The target was a TIGR03067 domain-containing protein.

Target sequence: MIRTLPLIVIAVALFSGHAAGAQPLTNDDLHGTWTLDEKAATKDQAAAVAAAKAVESFGIVLTTRIARVVFETDGMVAGMWRLDDATATTATLVVQPRGGEERRYALTIDGERMTVAEAPGGLPLIRAKR

Starting nanobody: QVQLQESGGGLVQAGGSLRLSCTTSGLTSSNYVISWFRQAPGEEREFVGAINWDGSKTDYADSVKGRFTISRDNAKNTFYLQMNSLKTEDTAVYYCAATRLGASTIFERYEYWGQGTQVTVSS

Here is the predicted structure of the unmutated complex.
């Protein structure tokens, strides 16, 4: 009785989520290492690009449970993470540091490219593949 | 109030040397990256080099590697561009910029620019 209703809903949700089209972003869609996409940066971003190259690990790393957001000028933010308000191309990355305040980042995703509204100059990121 | 001021520009013969200074004031954190850019008349602004706040990492455009060196005064607030073996193509207005990559407050931008200092290299 109860299992048939949850199974039907789960199957429809999984099937709908797998179907081609504009499904909301999921954690699996964002896993990986996102680094500076220097080639996509514009001339107006030249000083921000120079700054990102002068620091050691500008970018975002997302694993199954842990996010690491590295903006050396403000230090590293790391913690468990989730997505809020996900659409097919946008989401809020929410990171909860241990013993710290929640941090929120507005993401836009286009394939292997990401932009972060809170990053200075809106510097573009690209997924490092492995 | 954040301010950057370049100084030390002037006229120098090709093969000569010049040191530019970028004096910073009002920066509320130590996590800025200081960059030098230059712009010749009719050209786009060109990256010259950058240094992180503690001076441990530098980067340079290929056109100036081996000739230009960025450093900071450990007493703080002043950054230098040492330019050696100058060429006529180094003639430009030189700008320093300070860039913070993290979120800023309503009173602090992520990026500040100086007014520029003219460098003229004569043959």
């Amino acid at each position: 009785m109860i299992r048939t209703l949850p199974l039907i809903v789960i199957a429809v949700a999984l099937f709908s989520g797998h179907a081609a089209g504009a499904q909301p972003l999921t954690n699996d869609d964002l896993h990986g290492t996102w680094t500076l996409d220097e080639k996509a940066a514009t001339k107006d971003q030249a000083a921000a690009v120079a700054a990102a190259k002068a620091v050691e690990s500008f970018g975002i790393v997302l694993t199954t449970r842990i996010a690491r957001v590295v903006f050396e000028t403000d230090g590293m933010v790391a913690g468990m993470w989730r997505l809020d308000d996900a659409t097919a191309t946008t989401a809020t990355l929410v990171v909860q540091p241990r013993g710290g305040e929640e941090r929120r980042y507005a993401l836009t995703i286009d394939g292997e490219r990401m932009t972060v509204a809170e990053a200075p100059g809106g510097l573009p990121l690209i997924r490092a593949k492995r | 109030q954040v301010q950057l001021q370049e100084s030390g520009g002037g006229l120098v013969q090709a093969g000569g040397s010049l040191r530019l200074s970028c004096t910073t004031s009002g920066l509320t954190s130590s996590n800025y990256v200081i960059s030098w850019f230059r712009q010749a008349p009719g050209e786009e602004r060109e990256f010259v080099g950058a240094i992180n706040w503690d001076g441990s990492k530098t980067d340079y455009a290929d056109s100036v590697k081996g000739r230009f060196t960025i450093s900071r005064d450990n007493a703080k607030n002043t950054f230098y561009l040492q330019m050696n073996s100058l060429k006529t193509e180094d003639t430009a207005v030189y700008y320093c910029a300070a860039t913070r990559l993290g979120a800023s407050t309503i009173f602090e931008r992520y990026e500040y620019w100086g007014q520029g200092t003219q460098v003229t290299v004569s043959s």

All structures and binding effects here were computed rather than measured, and may be mistaken.

## Arg100Ala

The first replacement was Arg100Ala in the binder's CDR3 (numbering is sequential along each chain). The arginine had only grazed target Thr73. In a word, the prediction was worse. The mutant could not be placed reliably on the target, which so slight a contact did not explain. The starting design remained the running best.

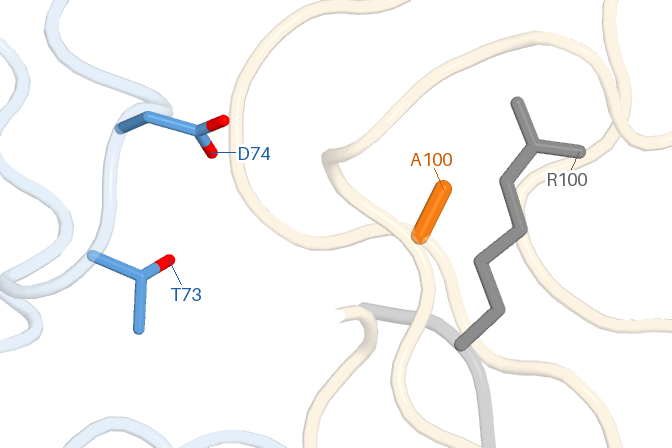
Arg100Ala beside target Thr73 and Asp74, with the old side chain gray, the new one orange and target residues blue. Here and below, any dashes link polar atoms that lie close in one sampled model; the text follows the consensus of the predictions, so the two can differ.

## Arg109Val

Arg109Val replaced a CDR3 arginine that had no stable contact with the target. After this replacement, the binder was predicted to bind more tightly. The pose shifted: Val109 rested against target Pro120 and binder Phe107 met target Glu118, while binder Phe47 and Leu101 lost their packing against target Ala50 and Thr73, respectively. A compact nonpolar side chain probably suited the proline ring better than a long charged one. This mutant became the running best.

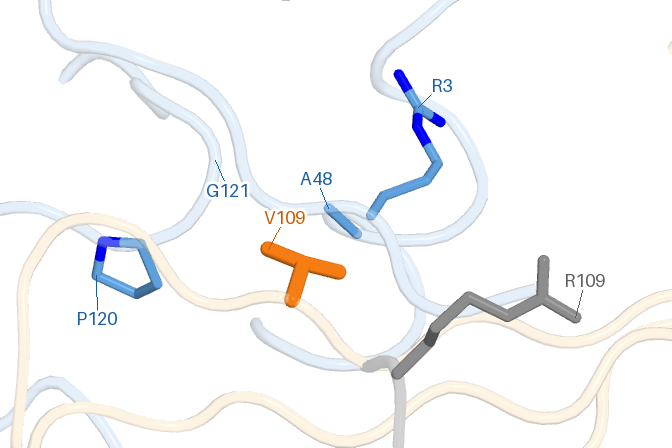
Arg109Val with target Arg3, Ala48, Pro120 and Gly121, the old binder overlaid on the new pose.

## Leu101Phe

Leu101Phe enlarged a CDR3 residue that lay against target Ala51, Ala52, Phe58 and Pro120. The sequence containing it was predicted to bind about as tightly as the running best. The ring kept those partners and added target Ala48, Phe71, Glu72 and Thr73. Binder Asn31 gained hydrogen bonds to target Thr73 and Asp74, while binder Thr99 lost target Ala47. This largely nonpolar patch apparently accepted either hydrophobic residue, with no net benefit from the extra contacts. Leucine was kept.

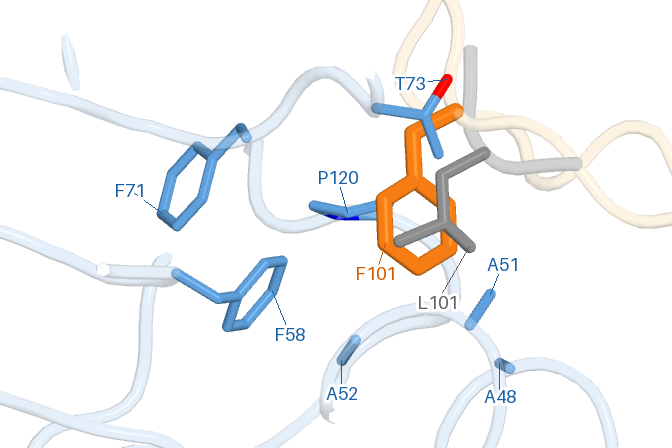
Leu101Phe among target Ala48, Ala51, Ala52, Phe58, Phe71, Thr73 and Pro120.

## Thr99Tyr

Thr99Tyr changed a CDR3 threonine that sat against Ala47 and Ala51 on a target helix. Introducing it decreased the predicted affinity relative to the running best. The tyrosine also reached target Ala48 and Pro120 and hydrogen-bonded to the backbone of target Gly121. The pose shifted, and despite some gains elsewhere, binder Leu101 lost target Ala52 and Phe58, and binder Phe107 lost target Glu118. Making room for the ring probably disturbed the loop's packing, and the replacement was dropped.

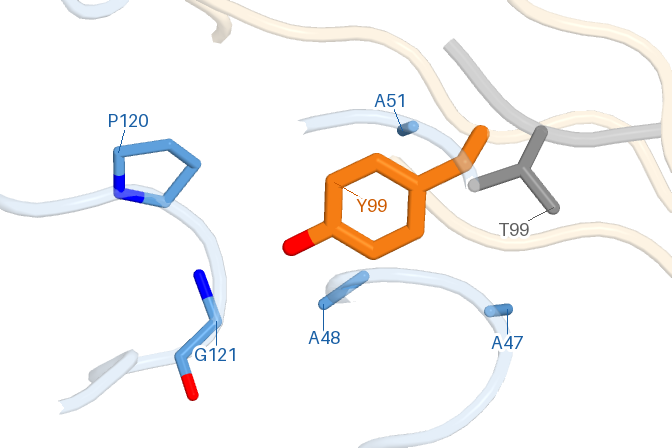
Thr99Tyr with target Ala47, Ala48, Ala51, Pro120 and Gly121.

## Thr99Phe

Thr99Phe replaced the same threonine, next to target Ala47 and Ala51, with a ring lacking a hydroxyl. With it, the binder's modelled hold on the target loosened greatly. No dependable binding arrangement emerged. The ring may have crowded the helix without offering tyrosine's compensating hydrogen bond. The running best was unchanged.

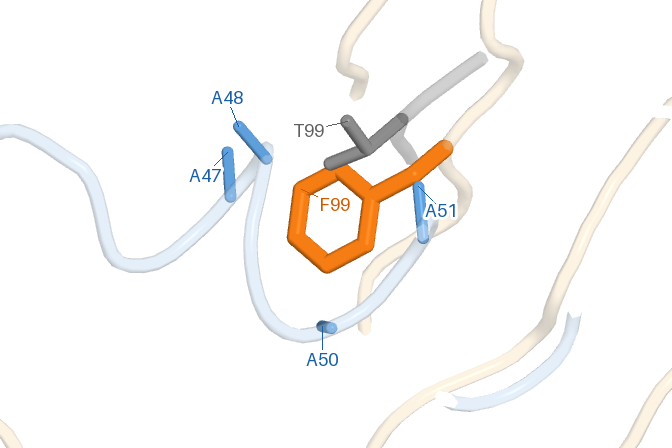
Thr99Phe beside target Ala47, Ala48, Ala50 and Ala51.

## Leu101Asn

Leu101Asn put a polar amide where the binder's leucine had touched target Ala51, Ala52, Phe58 and Pro120. In short, the mutant was predicted to be far worse than the running best. Its position on the target was uncertain. Asparagine is costly to remove from water, and this hydrophobic patch probably offered little in return. Leucine stayed.

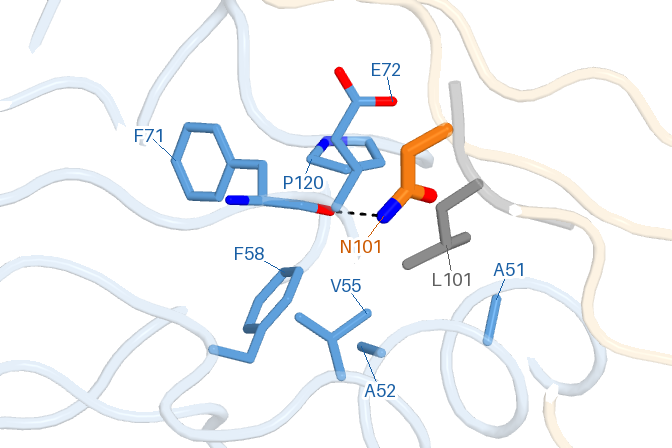
Leu101Asn with target Ala51, Ala52, Val55, Phe58, Phe71, Glu72 and Pro120.

## Ala103Lys

Ala103Lys lengthened a CDR3 residue whose backbone hydrogen-bonded to target Glu72. After this replacement, the binder was expected to bind more loosely than the running best. The lysine leaned against Glu72, but formed no salt bridge, and the backbone bond disappeared. Losing that bond probably outweighed any attraction between the opposite charges, and alanine was retained.

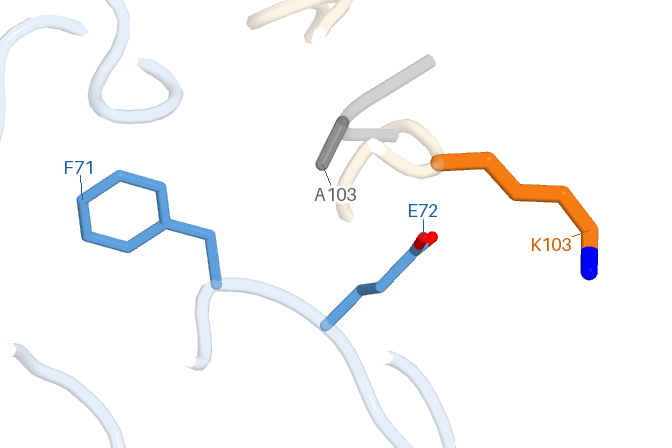
Ala103Lys near target Phe71 and Glu72.

## Val109Tyr

Val109Tyr exchanged the CDR3 valine resting on target Pro120 for an aromatic residue. The sequence containing it was computed to bind much more loosely than the running best. The tyrosine touched target Ala48, Ala119 and Pro120 in a shifted pose, where binder Phe47 regained target Ala50 but binder Leu101 lost Pro120. The site seemed to suit a compact side chain, with the larger ring unsettling its neighbors. Valine was kept.

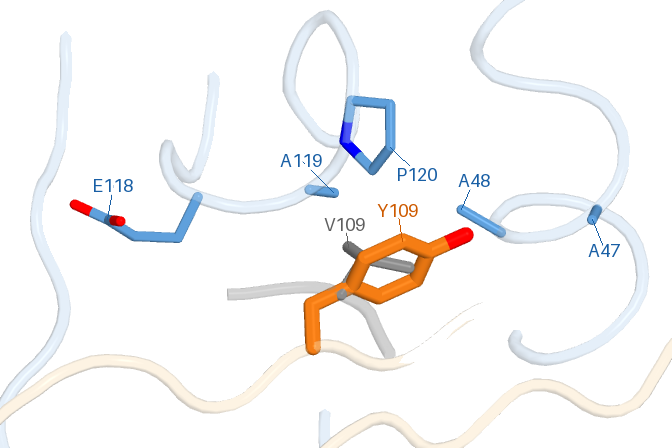
Val109Tyr with target Ala47, Ala48, Glu118, Ala119 and Pro120, the old binder overlaid on the new pose.

## Thr99Asp

Thr99Asp placed a negative charge where the binder's threonine met target Ala47 and Ala51. Introducing it sharply decreased the predicted affinity. The mutant had no well-defined placement on the target. Aspartate is close to threonine in size, so the likely cost was burying a charge against alanine methyl groups. The running best stood.

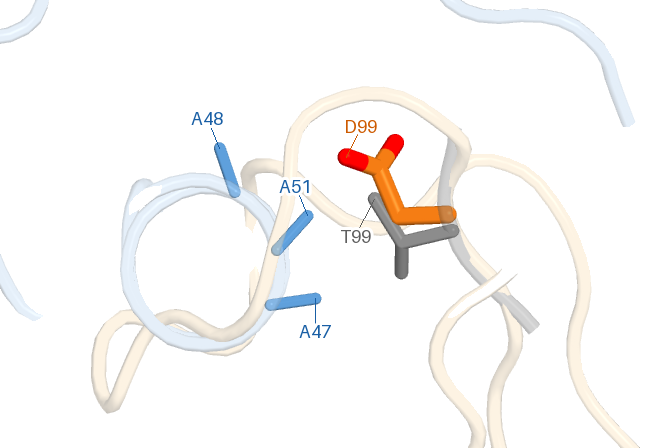
Thr99Asp with target Ala47, Ala48 and Ala51, the mutant overlaid on the earlier design's pose.

## Phe107Thr

Phe107Thr removed a CDR3 ring that lay against target Glu118. With this replacement, the binder's predicted hold was essentially unchanged. The threonine still touched Glu118 and added a backbone-to-backbone hydrogen bond with target Gly121. Either the ring mattered little in this pose or the new bond made up for it. The running best kept phenylalanine.

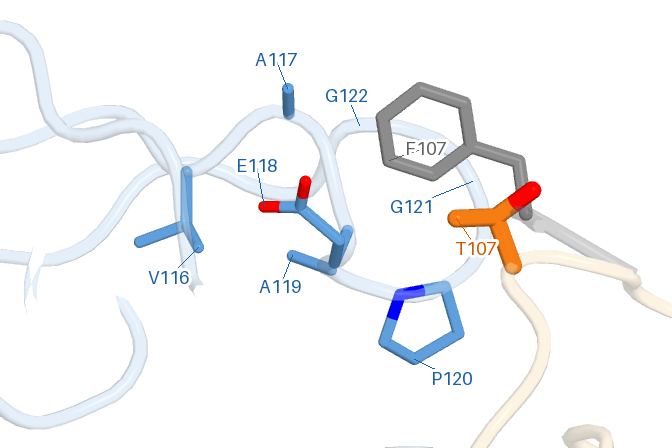
Phe107Thr alongside the target stretch from Val116 to Gly122.

## Glu108Arg

Glu108Arg reversed the charge of a CDR3 residue that only brushed target Pro120. The predicted result, in a word, was better. The arginine found no lasting partner on the target, but the backbone of binder Ser104 gained a hydrogen bond to target Arg103. The benefit may have been indirect, through loop shape or overall charge. This mutant, which also carried Arg109Val, became the running best.

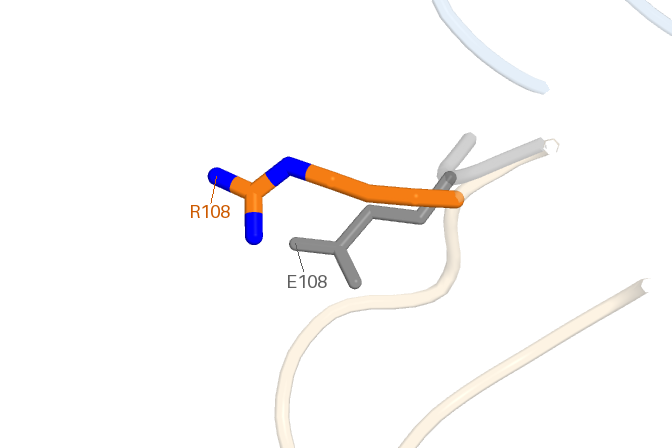
Glu108Arg, the old binder overlaid on the new pose, with no target residue close enough to draw.

## Tyr110Leu

Tyr110Leu changed a CDR3 residue that had no consistent target contact in the running best. After the replacement, the binder was predicted to bind more loosely. The leucine likewise lacked a steady partner. Binder Asn31 and Lys57 gained hydrogen bonds to target Asp74 and the target Lys53 backbone, respectively, but binder Ser104 lost its bond to target Arg103. The tyrosine may have supported the loop's shape, and it was retained.

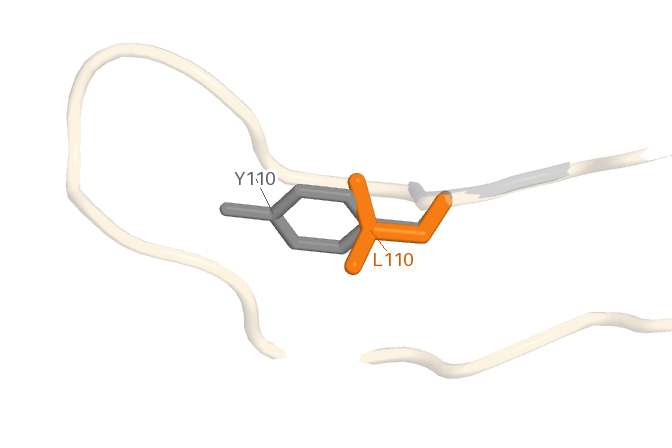
Tyr110Leu, the old binder overlaid on the new pose, with no target residue within drawing range.

## Thr99Ile

Thr99Ile gave the binder another branched side chain where threonine touched target Ala47 and Ala51. The sequence containing it was modelled as binding more loosely than the running best. Isoleucine touched the same two alanines, so the contacts did not explain the decline. Together with the earlier replacements here, it suggested a preference for a small, uncharged residue, perhaps with a hydroxyl. Threonine stayed.

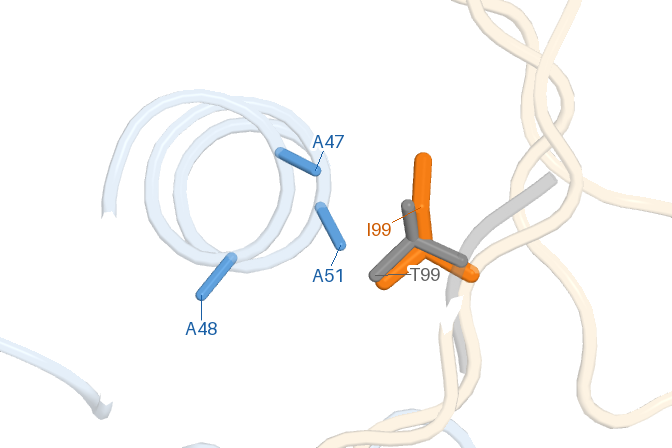
Thr99Ile beside target Ala47, Ala48 and Ala51.

## Leu101Tyr

Leu101Tyr replaced the CDR3 leucine, which by now lay against target Ala48, Ala51 and Ala52. Introducing it greatly decreased the computed affinity relative to the running best. No trustworthy pose was found. Since phenylalanine had been tolerated, burial of the added hydroxyl was a plausible cause, although that comparison predated Glu108Arg and the leucine's contacts had since changed. The replacement was dropped.

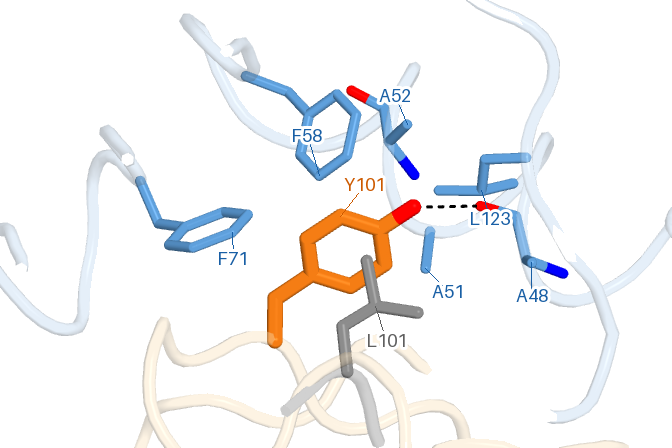
Leu101Tyr among target Ala48, Ala51, Ala52, Phe58, Phe71 and Leu123.

## Thr105Ser

Thr105Ser removed a methyl group from a CDR3 residue whose backbone hydrogen-bonded to that of target Arg104. With it, the binder's predicted hold loosened. The serine kept no stable target contact, and binder Ser104 also lost its bond to target Arg103. Threonine's branching favors an extended backbone, which may have aligned this segment with the target strand. The running best kept threonine.

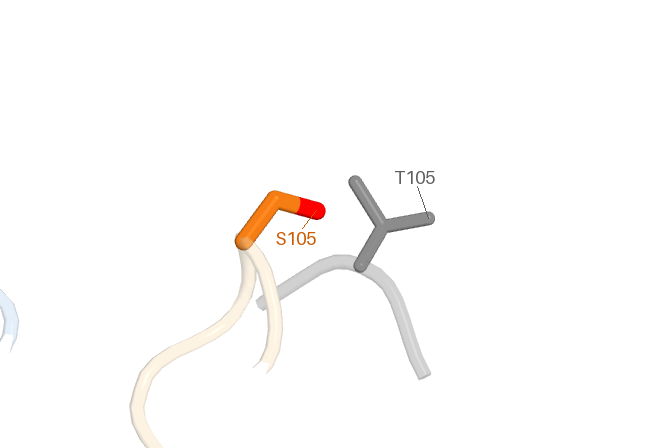
Thr105Ser, the old binder overlaid on the new pose, with no target residue near enough to show.

## Lys57Asp

Lys57Asp reversed the charge of a CDR2 lysine that formed a salt bridge with target Glu56. Put briefly, the prediction was far worse than for the running best. The mutant's binding geometry was unresolved. An attraction had probably become a repulsion between two acidic side chains, and lysine was kept.

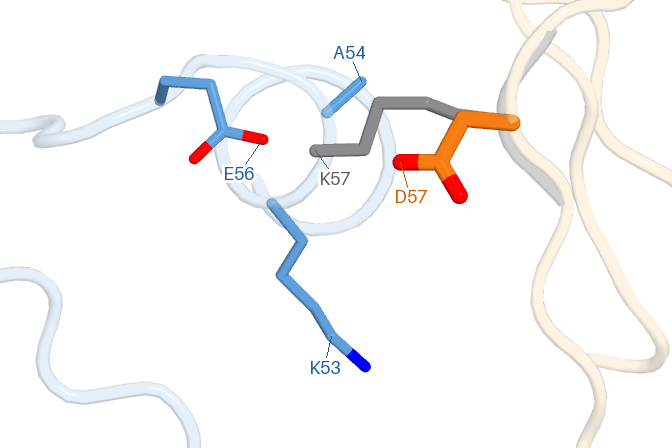
Lys57Asp with target Lys53, Ala54 and Glu56, the mutant overlaid on the earlier design's pose.

## Overall best design

The best design carried Arg109Val and Glu108Arg, and was predicted to bind far better than the starting nanobody, with a confidently modelled interface.

Final sequence: QVQLQESGGGLVQAGGSLRLSCTTSGLTSSNYVISWFRQAPGEEREFVGAINWDGSKTDYADSVKGRFTISRDNAKNTFYLQMNSLKTEDTAVYYCAATRLGASTIFRVYEYWGQGTQVTVSS

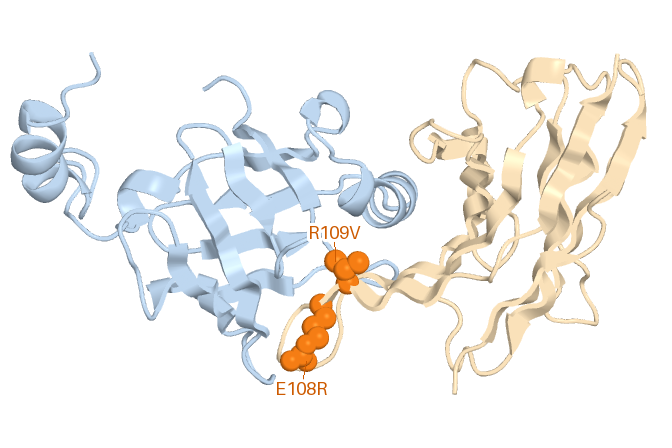
The final complex, with the target pale blue, the binder pale orange and the side chains that differ from the start as orange spheres.

## What the predictions favored

The predictions favored closely fitting, uncharged side chains against the target's alanine-rich helix. On the binder, that meant threonine at 99, leucine or phenylalanine at 101, and a compact valine at 109. Binder Val33, Phe37 and Phe47 also covered this helix, but were never varied.

Around that core, the best model paired binder Lys57 with target Glu56 and binder Asp59 with target Lys53. The backbones of binder Ser104, Thr105 and Phe107 bonded to the target strand at Arg103 and Arg104. Binder Phe107 also lay against target Phe71, Tyr105, Val116 and Ala117, so its earlier tolerance of threonine might not carry over. Binder Thr105, Arg108 and Tyr110 were preferred to the alternatives tried, possibly for shaping CDR3.

The predictions disfavored bulk or negative charge at binder position 99, polar groups at 101, a large side chain at 109 and an acid at 57, as well as alanine at 100 and lysine at 103. They favored preserving the fit of CDR3 and its backbone hydrogen bonds over simply touching more of the target.